# Shaping a minibinder for a CheW-like domain

The binder covers a largely nonpolar patch of strands and proline-rich loops, bordered by a short helix near the target's C terminus. The target is a CheW-like domain-containing protein from unclassified candidate division NC10, and the sequence may be just one domain of it.

Target: MMVAGEETSGAERRAALLRQADEAAQAQEARDGAAIHLLLVALRGEHYGFPLDRVREVVKPAPITPVPSIPEHILGVMNLRGEILPVLDLKRLLGLGAGAADPQGRIVIVKSPGMAVGFLADSVEDAIEVRGTLEPPLATLPERQAQYLQGQVAHADRLVGVLNVEALLHRRE

Starting binder, 81 residues in three helices: SMTERERELVRAIERQIEEIEELLERGDLSEERRRILERALDQLEDFLRGYRETGNEFYSEELLAIMYYAYQNEIDYVRRQ

Folding the sequences together gives this model.
């Protein structure tokens, strides 16, 4: 930092440097605990997060073309600016049941090798950073839901389920 | 490793690619139809490359089938018109 000529008392400058050193030590401990960057979404009033580096974009729902004989959690395909991609119903996938369409509904487009995939959510809230340890899903969480989570983290006095994108896309037995 | 159903789906997608290439070679397509097929070809080739690079473990059989049906509909649309 080239901060020359600023009028700060020597005591104030020293105190700022000591705070900065303390903050750096705390930041090192937080990095050791891994920062988690998420796109926060809501499903039936509960919070889940997509790893932010897996999110390509968020779009309003567009017409979805049904495909015959597919599982109910797959809504069909959409054409996004000439790109054909499947759209999955995230609530159905996680076993949260069907509900009325949410007027705040959004489709989260996820990066994946060779294909984009969309996930319908009730709403998209915010991009957040959570510092701390990713905890295993609570033992009381239904298996259908737990299988799609990397884990859970606390944020703003709520528990956020961190989604496992590979599990959302992968084959189910 | 791939199931036999997955292998069949991949071979079906490979045949779709060949079919698109044949249609593009005939030269009697409108600009719109040519664009549809060229985009489909790009997407199918990207899809197979991604699928092969992940060791064929990344996508469910359902996603493979959906991509096959979606692109077959595009091919059929072009052929009828």
């Amino acid at each position: 930092m080239m901060v020359a000529g600023e009028e700060t008392s020597g005591a104030e400058r020293r105190a700022a440097l000591l705070r900065q050193a303390d903050e750096a030590a705390q930041a090192q401990e937080a990095r050791d605990g891994a920062a988690i960057h998420l796109l926060l979404v809501a499903l039936r009033g509960e919070h889940y997060g997509f790893p932010l580096d897996r999110v390509r974009e968020v779009v309003k729902p567009a017409p979805i073309t049904p495909v015959p004989s597919i599982p109910e959690h797959i809504l069909g395909v959409m054409n996004l600016r000439g790109e054909i991609l499947p759209v999955l119903d995230l609530k159905r996938l996680l076993g949260l049941g069907a509900g009325a369409a949410d007027p705040q509904g959004r489709i989260v487009i996820v990066k994946s090798p060779g294909m984009a995939v969309g996930f319908l959510a009730d709403s998209v809230e915010d991009a957040i950073e959570v510092r701390g340890t990713l905890e295993p899903p609570l033992a009381t969480l239904p298996e259908r839901q737990a299988q799609y989570l990397q884990g859970q983290v606390a944020h703003a006095d709520r528990l956020v389920g961190v989604l496992n994108v590979e599990a959302l896309l992968h084959r189910r037995e | 490793s791939m199931t036999e159903r997955e292998r069949e789906l991949v071979r079906a997608i490979e045949r779709q690619i060949e079919e698109i290439e044949e249609l593009l070679e005939r030269g009697d397509l409108s600009e719109e139809r040519r664009r549809i097929l060229e985009r489909a070809l790009d997407q199918l080739e990207d899809f197979l490359r991604g699928y092969r690079e992940t060791g064929n473990e990344f996508y469910s059989e359902e996603l493979l089938a959906i991509m096959y049906y979606a692109y077959q509909n595009e091919i059929d649309y072009v052929r009828r018109q």

The complexes are computer models, and every binding outcome is a prediction drawn from them, not a measurement.

Helices 2 and 3 of the binder, and the loop between them, face the patch. Each design alters the incumbent, the best binder so far. Residues belong to the binder unless marked as the target's.

## 1. I13M and E45V

With I13M and E45V, computed binding goes up, and this design becomes the incumbent. Neither position, in helices 1 and 2 respectively, touches the target steadily before or after. M67 gains a contact with target I84, but the contacts do not explain how these changes help.

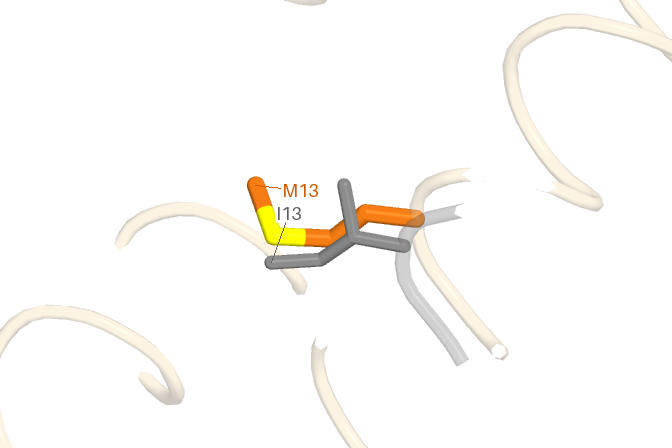
I13M, with no target residue near enough to draw; close-ups show old side chains in gray, new ones in orange and target residues in blue. Throughout, dashed lines are the polar contacts of just the one model drawn; only those that persist from model to model count as bonds in the text.

## 2. F47A, M67R and E74D

F47A, M67R and E74D together are strongly disfavored by the calculation, which finds no reliable placement for the binder. In the incumbent, F47 of helix 2 rests on target M115 and forms a backbone hydrogen bond with target G114. In helix 3, M67 covers target I84, P86 and M115, and E74 touches target I84. Putting arginine's charge against that nonpolar cluster is plausibly costly, though any of the changes could contribute.

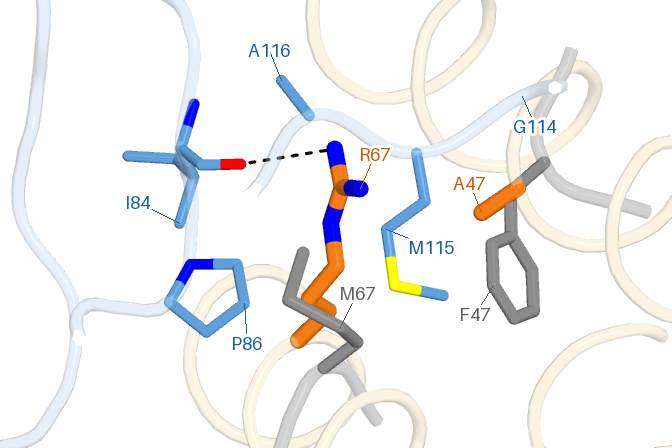
M67R and F47A beside target I84, P86, G114 and M115.

## 3. Q43T and Y69M

The pair Q43T and Y69M is predicted to strengthen binding and is carried forward. Q43 in helix 2 hydrogen-bonds to the backbone of target G82 and I84, whereas the shorter threonine touches target M115. Position 69 in helix 3 stays against target V67. Helix 2 also trades contacts, gaining them at R35 and I36 and losing them at F47 and T54. Neither change can be credited alone.

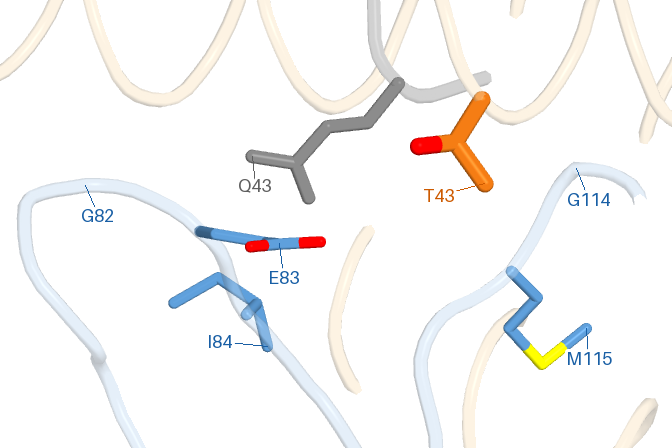
Q43T near target G82, E83, I84 and M115.

## 4. F58G, Y59V and Y71I

Computed binding falls sharply with F58G, Y59V and Y71I, and no dependable complex emerges. In the incumbent's loop, F58 leans on target P113. Y59 hydrogen-bonds to target S112 and the backbone of target P113 and M115, while also touching target L169. Y71 in helix 3 only grazes target I84, so losing the loop's aromatic rings is the likelier cause.

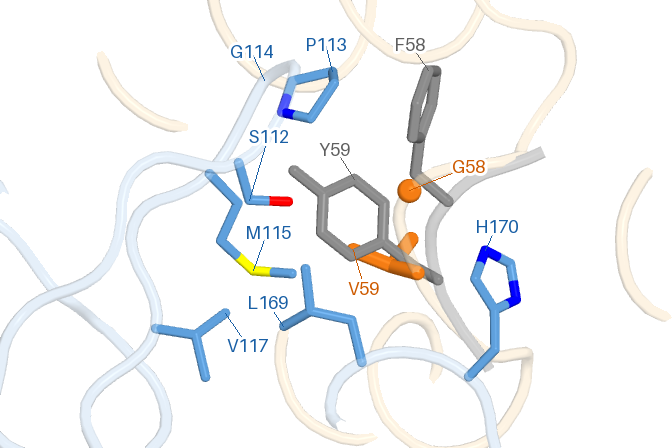
Y59V and F58G near target S112, P113, M115 and L169.

## 5. T43Q and F58A

The design with T43Q and F58A is expected to be a weaker binder, so the incumbent stays. Glutamine gives up target M115 for a hydrogen bond to the backbone of target I84. Alanine still meets target P113, but offers much less nonpolar surface than phenylalanine, which may account for the loss.

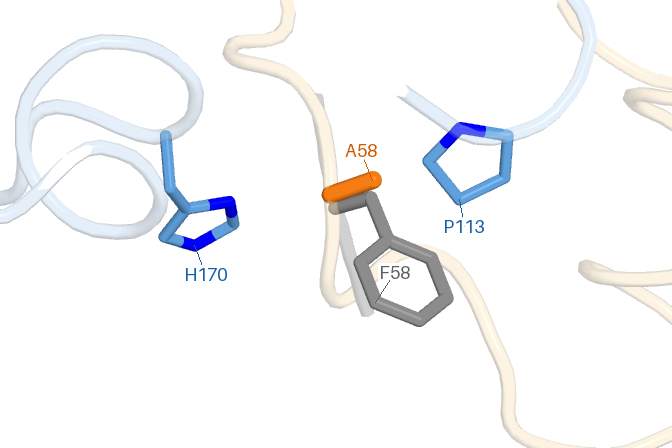
F58A beside target P113 and H170.

## 6. N56Q, F58M and Y59F

N56Q, F58M and Y59F, all in the loop, are predicted to weaken binding greatly. Position 56 loses its faint touch on target H170, while M58 keeps target P113. F59 still lies against target S112, M115 and L169, but the tyrosine's hydrogen bonds are gone. This suggests that its hydroxyl matters, although the accompanying changes prevent a clean test.

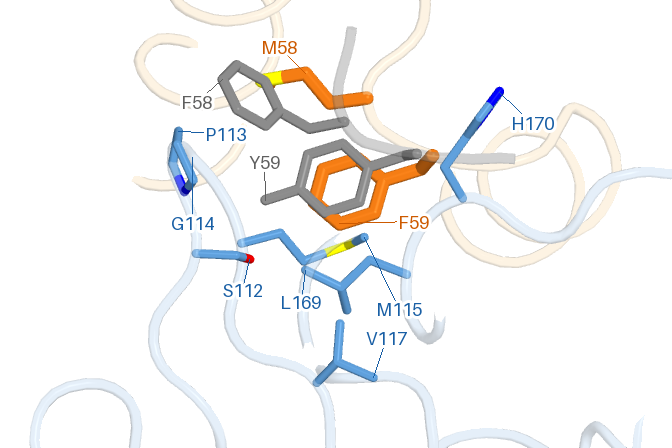
Y59F and F58M near target S112, P113, M115 and L169.

## 7. F58Y, Y59H and M67R

The calculation heavily disfavors F58Y, Y59H and M67R, and cannot settle on a bound arrangement. Tyrosine adds a hydroxyl to the ring that met target P113, and histidine shortens the reach that Y59 used to bond with target S112. Arginine again replaces the methionine covering target I84, P86 and M115. Each is a possible culprit.

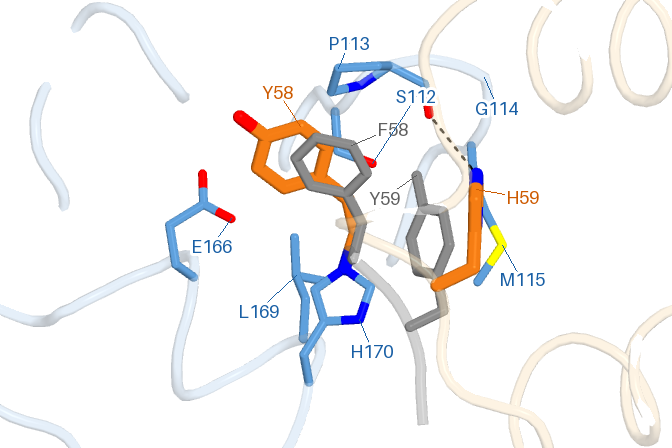
Y59H and F58Y near target S112, P113, E166 and L169.

## 8. T43Q, D46R and I66T

T43Q, D46R and I66T are favored by the calculation and give a new incumbent. Q43 bonds to the backbone of target G82 and I84 again, and touches target E83. Nearby, position 46 only brushes target G114 with either charge. In helix 3, the smaller T66 keeps target I74 but loses target I70.

F47 and T54 regain contact as R35 and I36 withdraw, and F58 reaches target L169. Since T43Q also appears in design 5, F58A looks the likelier problem there.

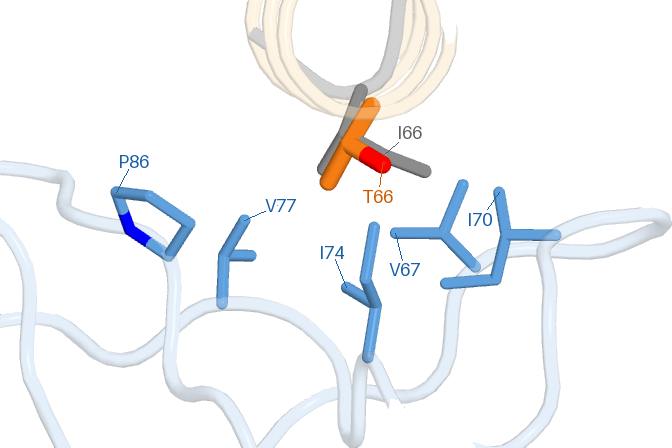
I66T among target V67, I70, I74, V77 and P86.

## 9. F58M, Y59V and E74Q

F58M, Y59V and E74Q send computed binding far down, and the incumbent holds. M58 keeps target P113 and a backbone hydrogen bond to target H170, but loses the ring's contacts with target E166 and L169. V59 touches target M115 without bonding to target S112 or P113. Q74 meets target I84 as glutamate did, so suspicion falls on the loop.

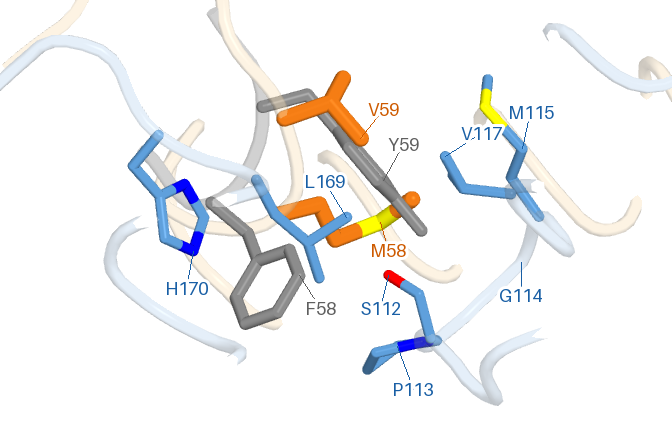
F58M and Y59V near target S112, P113, L169 and H170.

## 10. R39N and E62R

With R39N and E62R, the design is expected to be a much weaker binder. In helix 2, the shorter N39 hardly reaches target G82, where arginine rested. In helix 3, position 62 stays on target P71 with its charge reversed. S60 loses its backbone hydrogen bond to target L169 and T66 leaves target I74, hinting at a shifted fit that cannot be assigned to either change.

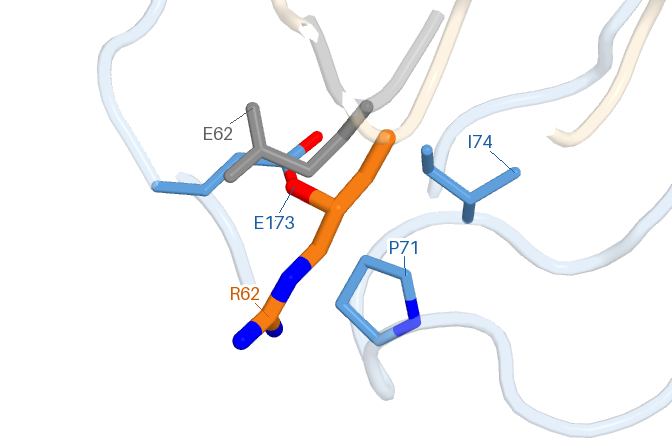
E62R near target P71, I74 and E173.

## 11. Y59V

Y59V alone is predicted to weaken binding severely and is discarded. Valine merely skims target M115, L169 and H170, and the hydrogen bonds to target S112 and P113 vanish. This position evidently matters in its own right, probably because tyrosine both fills a nonpolar space and reaches polar partners.

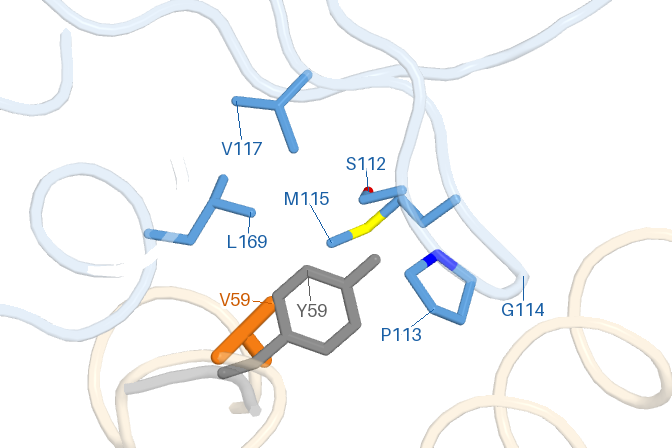
Y59V near target S112, P113, M115 and L169.

## 12. L63I

Computed binding rises with L63I, which joins the incumbent. This helix 3 side chain switches its contact from target P86 to target L169. Isoleucine matches leucine in size but branches closer to the backbone, so the gain probably comes from shape.

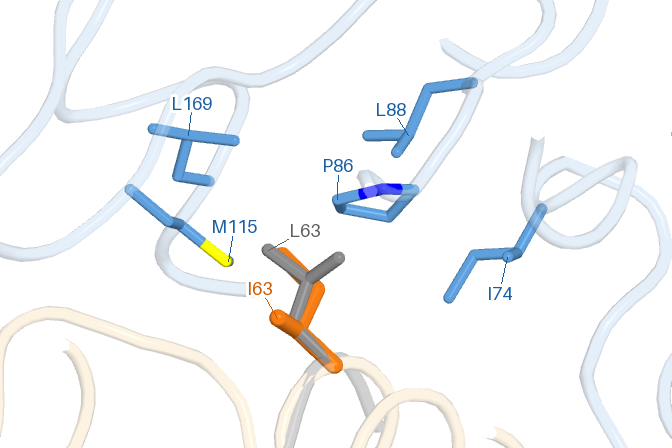
L63I among target I74, P86, L88, M115 and L169.

## 13. Y59V

In the I63 background, Y59V is strongly disfavored by the calculation. The tyrosine's hydrogen bonds disappear again, leaving only glancing contacts. F58 and I63 also lose target L169, suggesting that Y59 helps seat its neighbors.

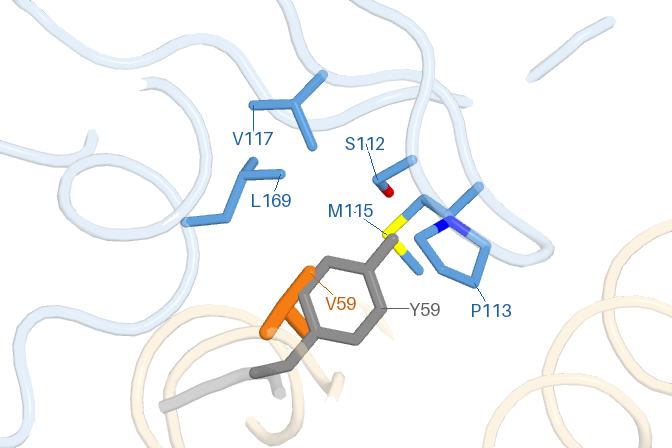
Y59V beside target S112, P113, M115, V117 and L169.

## 14. M2P, D28N and M69F

The combination of M2P, D28N and M69F is expected to be a stronger binder and becomes the incumbent. Positions 2 and 28 lie in loops, with no lasting target contact before or after. F69 keeps target V67 and adds target P68. Aromatic rings sit well against proline, making this a plausible but unisolated source of the gain.

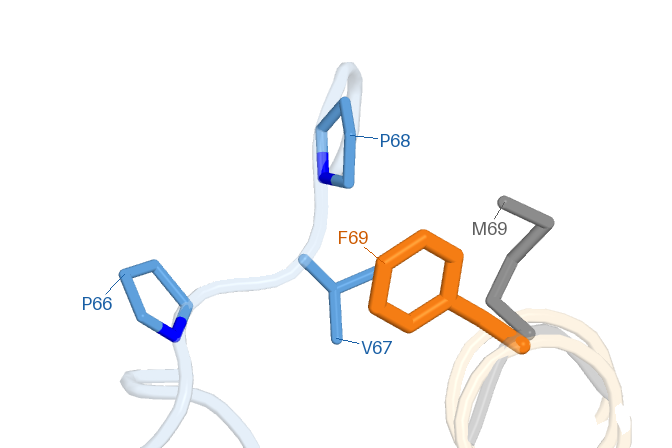
M69F beside target P66, V67 and P68.

## 15. E6T and Q43R

E6T with Q43R lowers computed binding substantially, and both are dropped. Threonine in helix 1 cannot keep E6's salt bridge to target R172. R43 still bonds to the backbone of target G82, but loses target E83 and I84. F47's backbone bond and F69's contact with target P68 also go. Either change could be responsible.

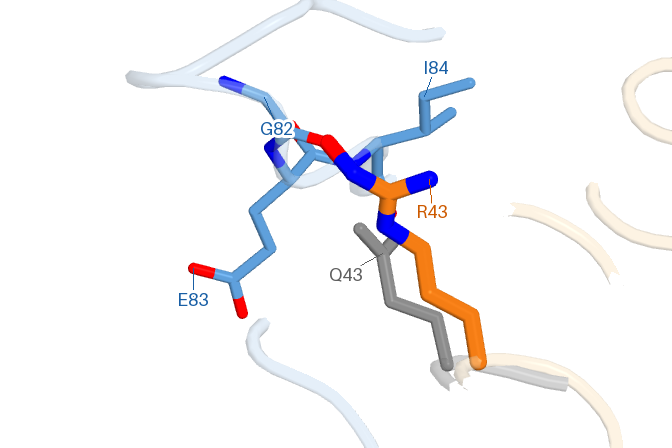
Q43R beside target G82, E83 and I84.

## What this target wants

Design 14 is the best overall, with a confidently modeled interface and far stronger predicted binding than the start. It carries M2P, I13M, D28N, E45V, D46R, L63I, I66T and Y69F.

Final binder: SPTERERELVRAMERQIEEIEELLERGNLSEERRRILERALDQLVRFLRGYRETGNEFYSEEILATMYFAYQNEIDYVRRQ

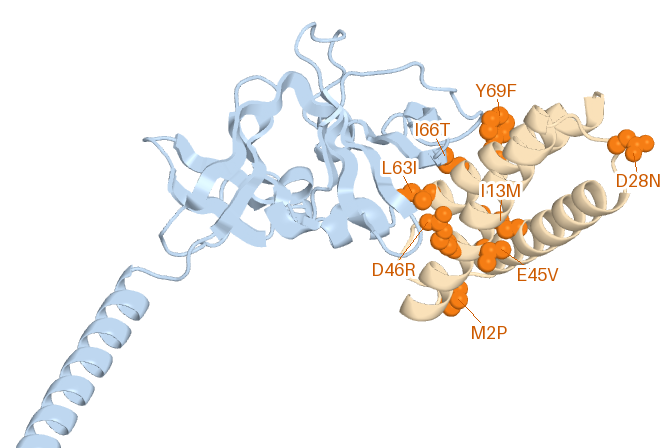
The final complex, with the target pale blue, the binder pale orange and side chains that differ from the start as orange spheres.

The predictions most clearly favor tyrosine at 59, hydrogen-bonding to target S112 and P113 while lying against target M115 and L169. They also favor isoleucine over leucine at 63, facing target L169.

Evidence from combined changes supports nonpolar side chains around these: F58 against target P113 and L169, F47 on target M115, M67 over target I84 and P86, and F69 on target V67 and P68. At the edges, the favored design keeps Q43 bonding to the target backbone, a long R39 reaching target G82, E62 by target P71, and acidic E6 paired with target R172.

Above all, the predictions argue against valine at 59. With less certainty, they discourage other replacements at 58 or 59, and arginine at 43, 62 or 67.